Mutating a minibinder against a Leptospira nucleotidyltransferase

The target is a nucleotidyltransferase from Leptospira.

Target sequence: MTFAQIQSALSAHKNEIIALGVEELYLFGSVLREENNLNSDVDILVKFRSGKKNFDNFMDLYFQLEEILNTKVDLLTEDSISDEFKNSIMAEVLHL

Starting binder: NNFTPAEIRAVQQEFARSVRRYRREGKMTPERLDVMIRTYLVFNGMEPRPELVEQFRRFALRQ

Structure prediction before any mutation:
């Protein structure tokens, strides 16, 4: 899937994603560089609203994203990555 | 990451509730279980070393 196809699919399911406590999704990695193929994981960074970051919401989001995108997803939270890595990917924002 | 056996058991018992929920919904696969284990360990501040992941997998399969 291209970046535009991923963005369109996520936008079509915006209300379901927001219901899981999502504030922002960031797309990064090979899909942004147009280097992904049919078997590539989609790299996503999530920011949850205050009080909404928990295991069940994260897992529900992860599986929802796999269903929406019909591919494997690598889902990270902001506090699971270093500030250096986060800064390297913060040039991109996927609006829901 | 020096967790006591009692702390590990408590984490496993909480995890078991989530495993049972996804199993009831008919959506559990070995791959999804692996993602759940690794994620749950990180949420609890535990490094997902292969031996710890396998310990949680064996526990989850008994649920």
């Amino acid at each position: 899937m291209t970046f535009a196809q991923i963005q369109s699919a996520l936008s079509a399911h915006k209300n379901e994603i927001i219901a899981l406590g999502v504030e922002e999704l960031y797309l990064f990695g090979s899909v942004l560089r147009e280097e992904n193929n049919l078997n590539s994981d989609v790299d996503i960074l999530v920011k949850f609203r205050s009080g909404k970051k928990n295991f069940d919401n994260f897992m529900d989001l992860y599986f929802q994203l796999e269903e929406i995108l019909n591919t494997k997803v690598d889902l990270l939270t902001e506090d699971s990555i270093s500030d250096e890595f986060k800064n390297s990917i913060m040039a991109e924002v996927l609006h829901l | 990451n020096n967790f006591t056996p009692a702390e590990i058991r408590a984490v496993q018992q909480e995890f078991a509730r989530s495993v049972r929920r996804y199993r009831r919904e008919g959506k559990m696969t070995p791959e999804r279980l692996d993602v759940m284990i690794r994620t749950y360990l990180v949420f609890n501040g535990m490094e997902p070393r292969p031996e710890l992941v396998e310990q949680f997998r064996r526990f989850a399969l008994r649920q």

All structures and binding changes described here are computed predictions, not laboratory observations.

Q: Round 1 makes E31Y in the starting binder's second helix. What follows?

A: A predicted gain, and this design becomes the incumbent, the best so far. Glu31 forms a salt bridge with the target's Lys72, whereas Tyr31 rests against Lys72 and Glu66 and hydrogen-bonds to the latter. The ring's broader surface probably outweighs the lost charge pairing.

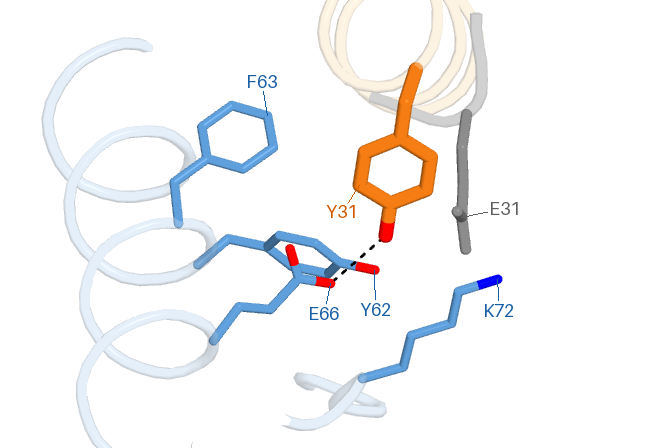
E31Y, with the old side chain gray, the new one orange, and target residues Tyr62, Phe63, Glu66 and Lys72 blue. Here and below, any dashes link polar atoms that lie close in one sampled model; the discussion ignores those that don't recur across predictions.

Q: Round 2 tries Y31A at the same position. How does alanine compare?

A: Predicted affinity falls, so Tyr31 stays. Ala31 makes no lasting contact, and binder Val35 parts from the target's Phe63. A methyl group seems too short to reach target Glu66 and Lys72.

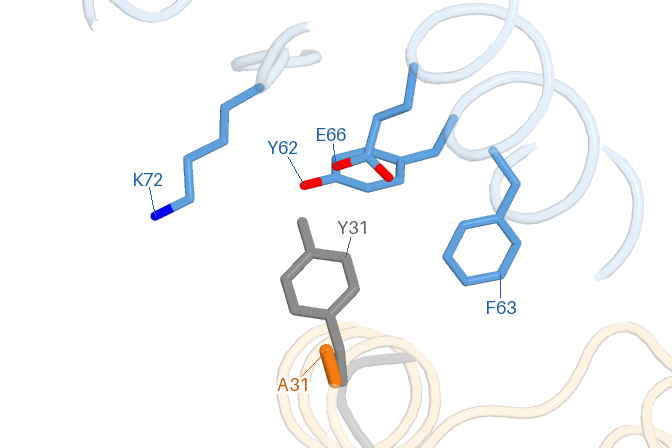
Y31A beside target Tyr62, Phe63, Glu66 and Lys72.

Q: Round 3 pairs V35K with T39L in the second helix. What is the effect?

A: The variant is less likely to bind, by the model, and is dropped. Lys35 keeps valine's contacts with target Tyr62 and Phe63. Leu39 retains target Phe58 but exchanges Phe55 and Met59 for Tyr62. Either this shifted packing or a charge beside aromatic rings could be responsible.

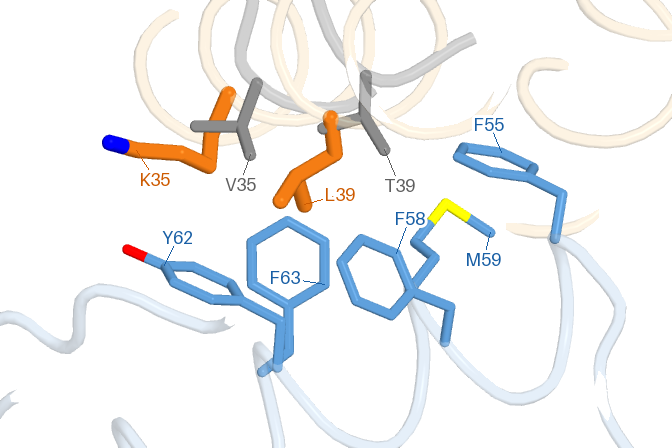
V35K and T39L with target Phe55, Phe58, Met59, Tyr62 and Phe63.

Q: Round 4 combines S18F in the first helix with F43L in the second. How do they fare?

A: They bring a large predicted loss, and neither is kept. Phe18 lies against target Phe55 and Asp56 but cannot make serine's hydrogen bond to Asp56. Leu43 still meets target Phe55 but loses Phe58. This round alone cannot divide the cost between them.

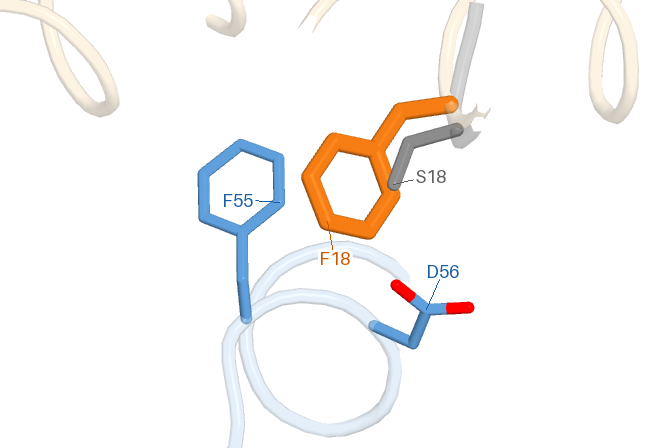
S18F next to target Phe55 and Asp56.

Q: What do R21E in the first helix and M36Y in the second do in round 5?

A: Predicted affinity falls sharply, and the incumbent stands. Arg21 forms salt bridges with target Asp56 and Asp60, while Glu21, presumably repelled, holds no contact. Tyr36 keeps methionine's contacts with target Phe55 and Met59 but misses Phe63. Binder Ser18 also lets go of the target. Either mutation may contribute.

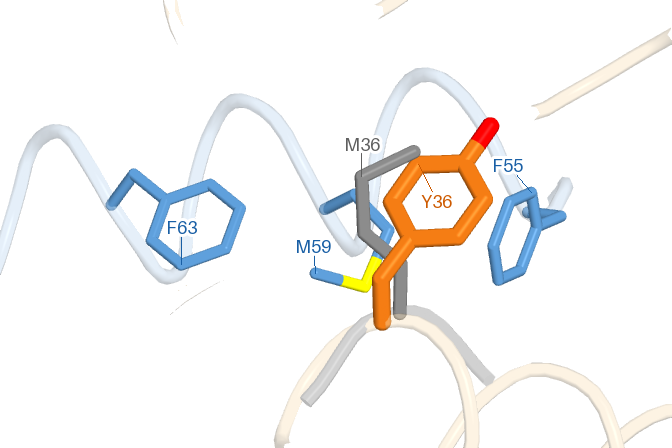
M36Y among target Phe55, Met59 and Phe63.

Q: Round 6 makes V35W and F43V in the second helix. What comes of redistributing the bulk?

A: The design is much less likely to bind, by the model, and is set aside. Trp35 adds target Phe58 and Met59 to valine's Tyr62 and Phe63, but Val43 loses Phe58 and only grazes Phe55. The shortened side chain at 43, crowding by tryptophan, or both may outweigh the added contacts.

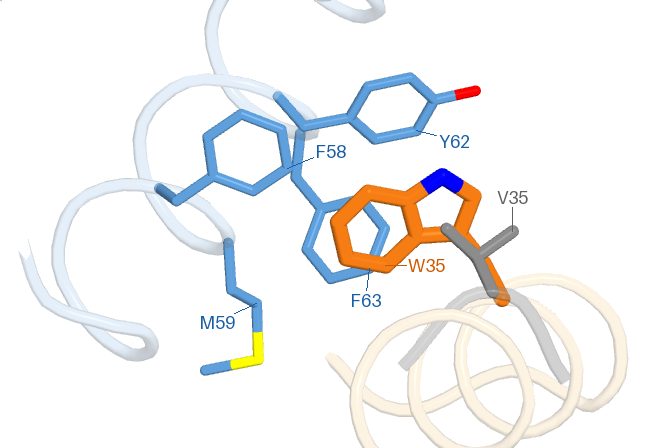
V35W with target Phe58, Met59, Tyr62 and Phe63.

Q: Round 7 introduces R32I in the second helix. Which way does the prediction move?

A: Toward a predicted loss, so Arg32 remains. Ile32 preserves the packing against target Phe63 but gives up the salt bridge to Glu67, and binder Tyr31 disengages from target Glu66. Leaving both glutamates without these partners may be the cost.

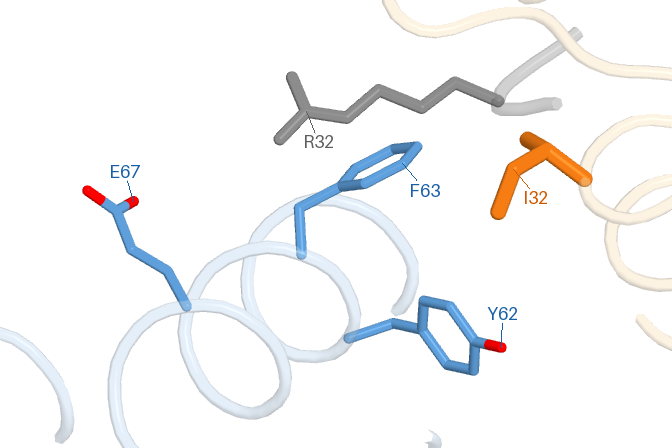
R32I near target Tyr62, Phe63 and Glu67.

Q: In round 8, the same helix receives R32M and V35A. What is the result?

A: A large predicted loss leaves the incumbent in place. Met32 still touches target Phe63 but cannot pair with Glu67, and Ala35 keeps Phe63 while falling short of Tyr62. The missing salt bridge and thinner packing may add up.

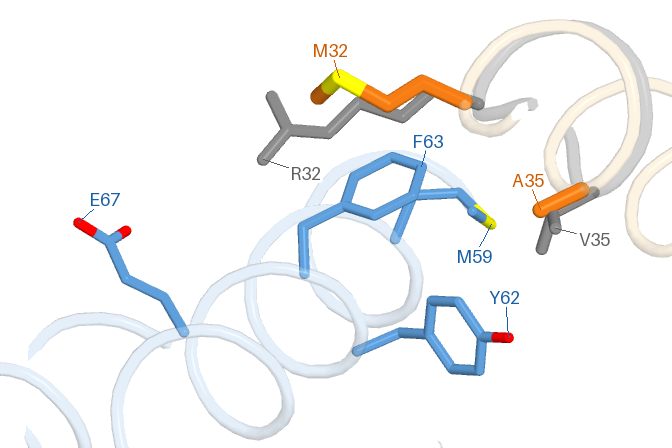
R32M and V35A with target Met59, Tyr62, Phe63 and Glu67.

Q: Round 9 joins I8L in the first helix to F43L. How does this pair compare?

A: Predicted affinity is about the same, and the pair is not adopted. Neither residue at position 8 engages the target steadily, and Leu43 again keeps target Phe55 without Phe58. Leucine thus appears tolerable at 43, which points to S18F as the likelier problem in round 4.

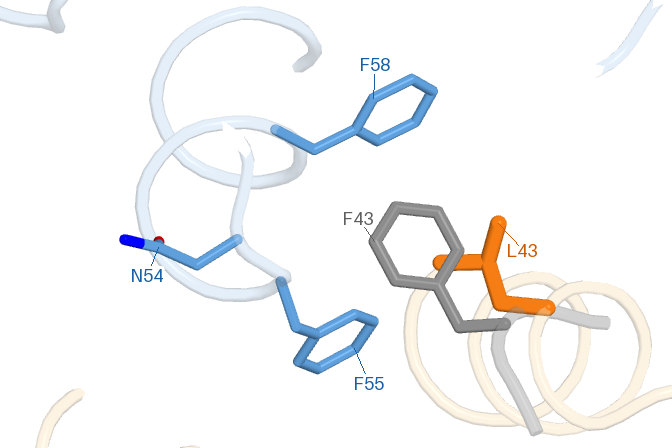
F43L beside target Asn54, Phe55 and Phe58.

Q: Round 10 tries R32H in the second helix. What does histidine do?

A: Predicted affinity rises, and His32 joins Tyr31 in the incumbent. The salt bridge to target Glu67 goes, but His32 nestles against Tyr62, Phe63 and Glu66, taking over the hydrogen bond to Glu66 from binder Tyr31. A compact polar ring can both pack and hydrogen-bond, which may explain its advantage over isoleucine.

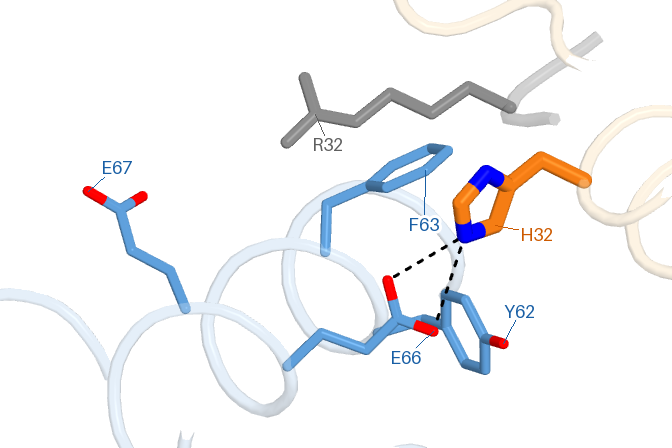
R32H among target Tyr62, Phe63, Glu66 and Glu67.

Q: What happens when round 11 makes S18G in the first helix?

A: The binder is less likely to bind, by the model, so Ser18 is retained. Gly18 loses the hydrogen bond to target Asp56 and scarcely brushes Phe55. Glycine may also loosen the helix. Taken with S18F, this suggests the site prefers a small polar side chain.

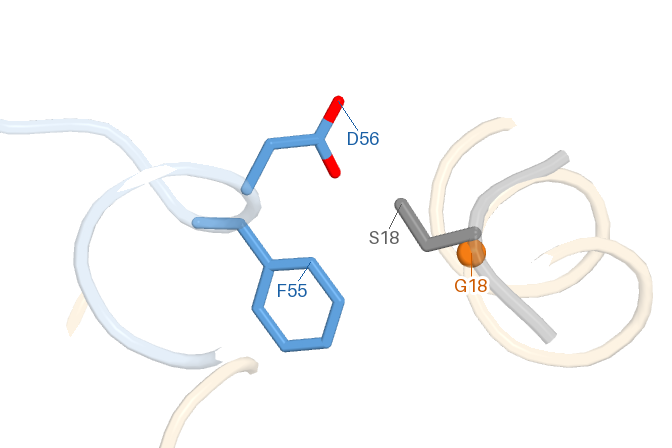
S18G next to target Phe55 and Asp56.

Q: Round 12 places F43M in the second helix. How does methionine fare?

A: There is little predicted change, and Phe43 stays. In this incumbent, Phe43 lies against target Lys53, Asn54, Phe55 and Phe58, and Met43 keeps all but Lys53. A flexible hydrophobic chain can apparently stand in for the ring.

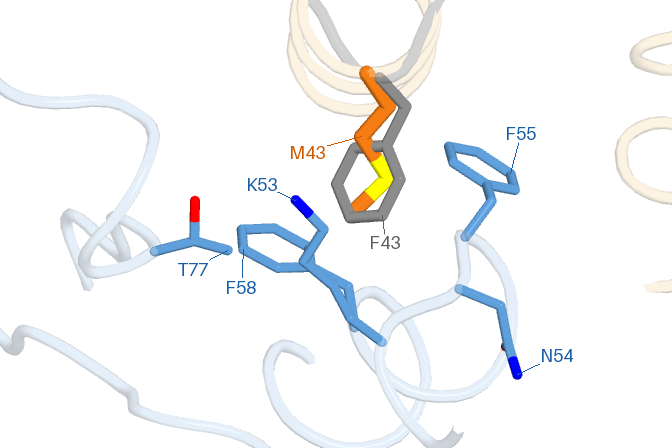
F43M with target Lys53, Asn54, Phe55, Phe58 and Thr77.

Q: And what of F43R, in round 13?

A: It gives a predicted loss and is discarded. Arg43 touches target Asn54 and Phe55 but leaves Lys53 and Phe58. Since leucine and methionine shed contacts without a clear penalty, the likelier cause is a positive charge on a hydrophobic patch near Lys53.

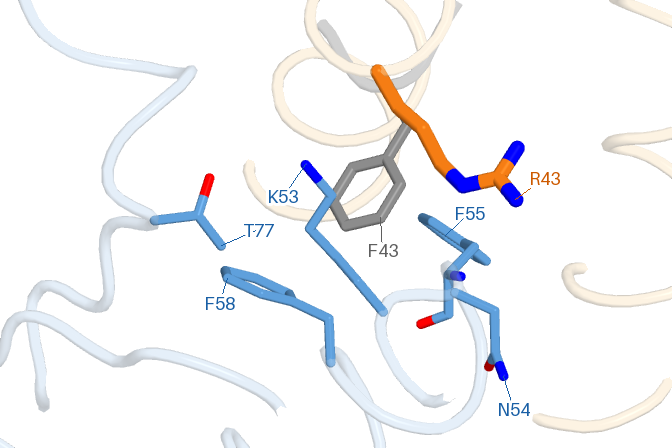
F43R with target Lys53, Asn54, Phe55, Phe58 and Thr77.

Q: Round 14 mutates both helices, with R21M and F43E. What does the model say?

A: Predicted affinity falls steeply, and neither is carried forward. Met21 cannot form arginine's salt bridges to target Asp56 and Asp60. Glu43 abandons target Asn54, Phe55 and Phe58 and only skims Lys53. Charge pairing and hydrophobic packing vanish together, so their shares are unknown.

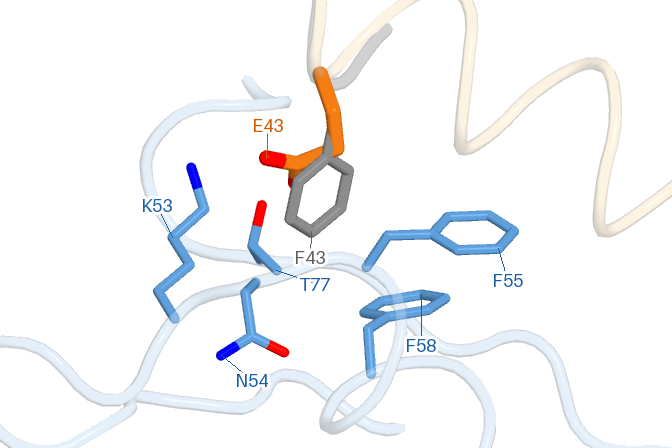
F43E with target Lys53, Asn54, Phe55, Phe58 and Thr77.

Q: Round 15 makes K27V in the loop between those helices. What is the outcome?

A: A predicted loss, so Lys27 is kept. Lysine and valine both lean on target Phe63, and the contacts do not explain the difference.

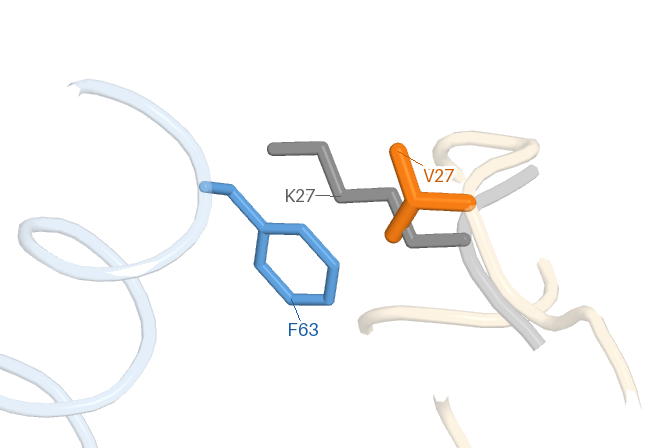
K27V beside target Phe63.

Q: How do Y31L and F43Y, both in the second helix, perform in round 16?

A: By the model, the variant is less likely to bind, and the incumbent holds. Leu31 maintains tyrosine's contact with target Lys72, while Tyr43 keeps Lys53, Asn54 and Phe55 but loses Phe58. Binder His32 also stops packing against target Tyr62 and Glu66. Removing the ring at 31 or adding a hydroxyl at 43 could disturb the fit.

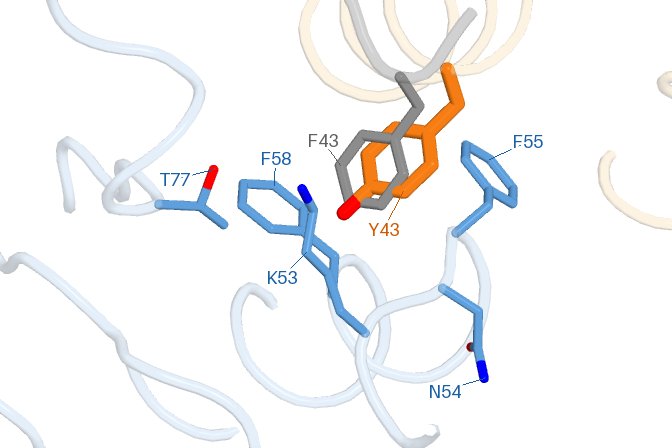
F43Y with target Lys53, Asn54, Phe55, Phe58 and Thr77.

Q: Round 17 combines R17P in the first helix with R49T in a loop. What follows?

A: The design is more likely to bind, by the model, and both mutations are kept. Neither position has a stable contact with the target before or after, so the contacts offer no explanation, and neither mutation can be credited alone.

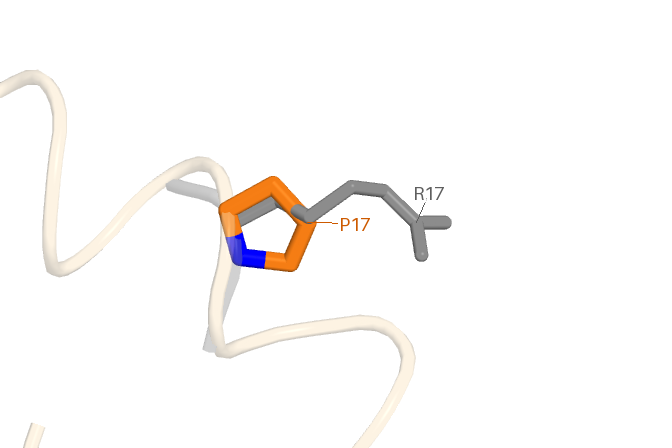
R17P, with no target residue near enough to be drawn.

The best design overall comes from round 17. It carries R17P, E31Y, R32H and R49T, and shows a large predicted gain over the start, with a confidently modelled interface.

Final binder: NNFTPAEIRAVQQEFAPSVRRYRREGKMTPYHLDVMIRTYLVFNGMEPTPELVEQFRRFALRQ

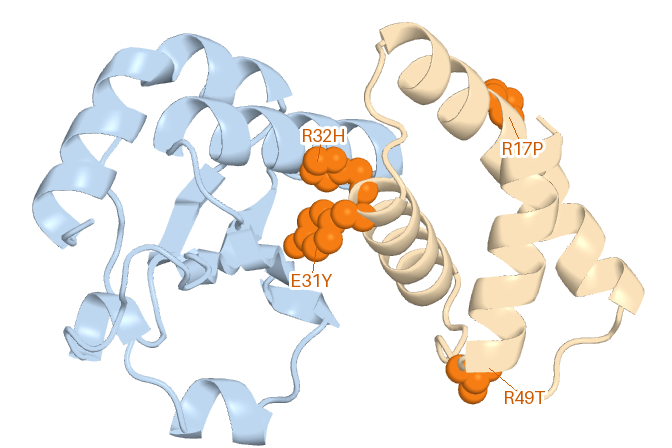
The whole final complex, with the target pale blue, the binder pale orange, and side chains that differ from the start as orange spheres.

The predictions favor a binder that covers the target's Phe55, Phe58, Met59, Tyr62 and Phe63 with largely nonpolar surface, supplied here mainly by binder Phe15, Tyr22, Val35, Met36, Thr39, Tyr40 and Phe43. Position 43 suits a sizeable hydrophobic side chain: phenylalanine, methionine or apparently leucine. Every variant that replaces Val35, Met36 or Thr39 shows a predicted loss, though each carries another mutation too.

Around that patch, the predictions favor partners for the target's charged residues. These are a small hydrogen-bonding Ser18 for target Asp56, a positive Arg21 for Asp56 and Asp60 (tested only in paired mutations), the ring of Tyr31 against Lys72, and His32 for Glu66. Lysine is also preferred to valine at binder position 27. The model disfavors charge at 43, glycine or probably bulk at 18, alanine at 31, and a purely hydrophobic side chain at 32.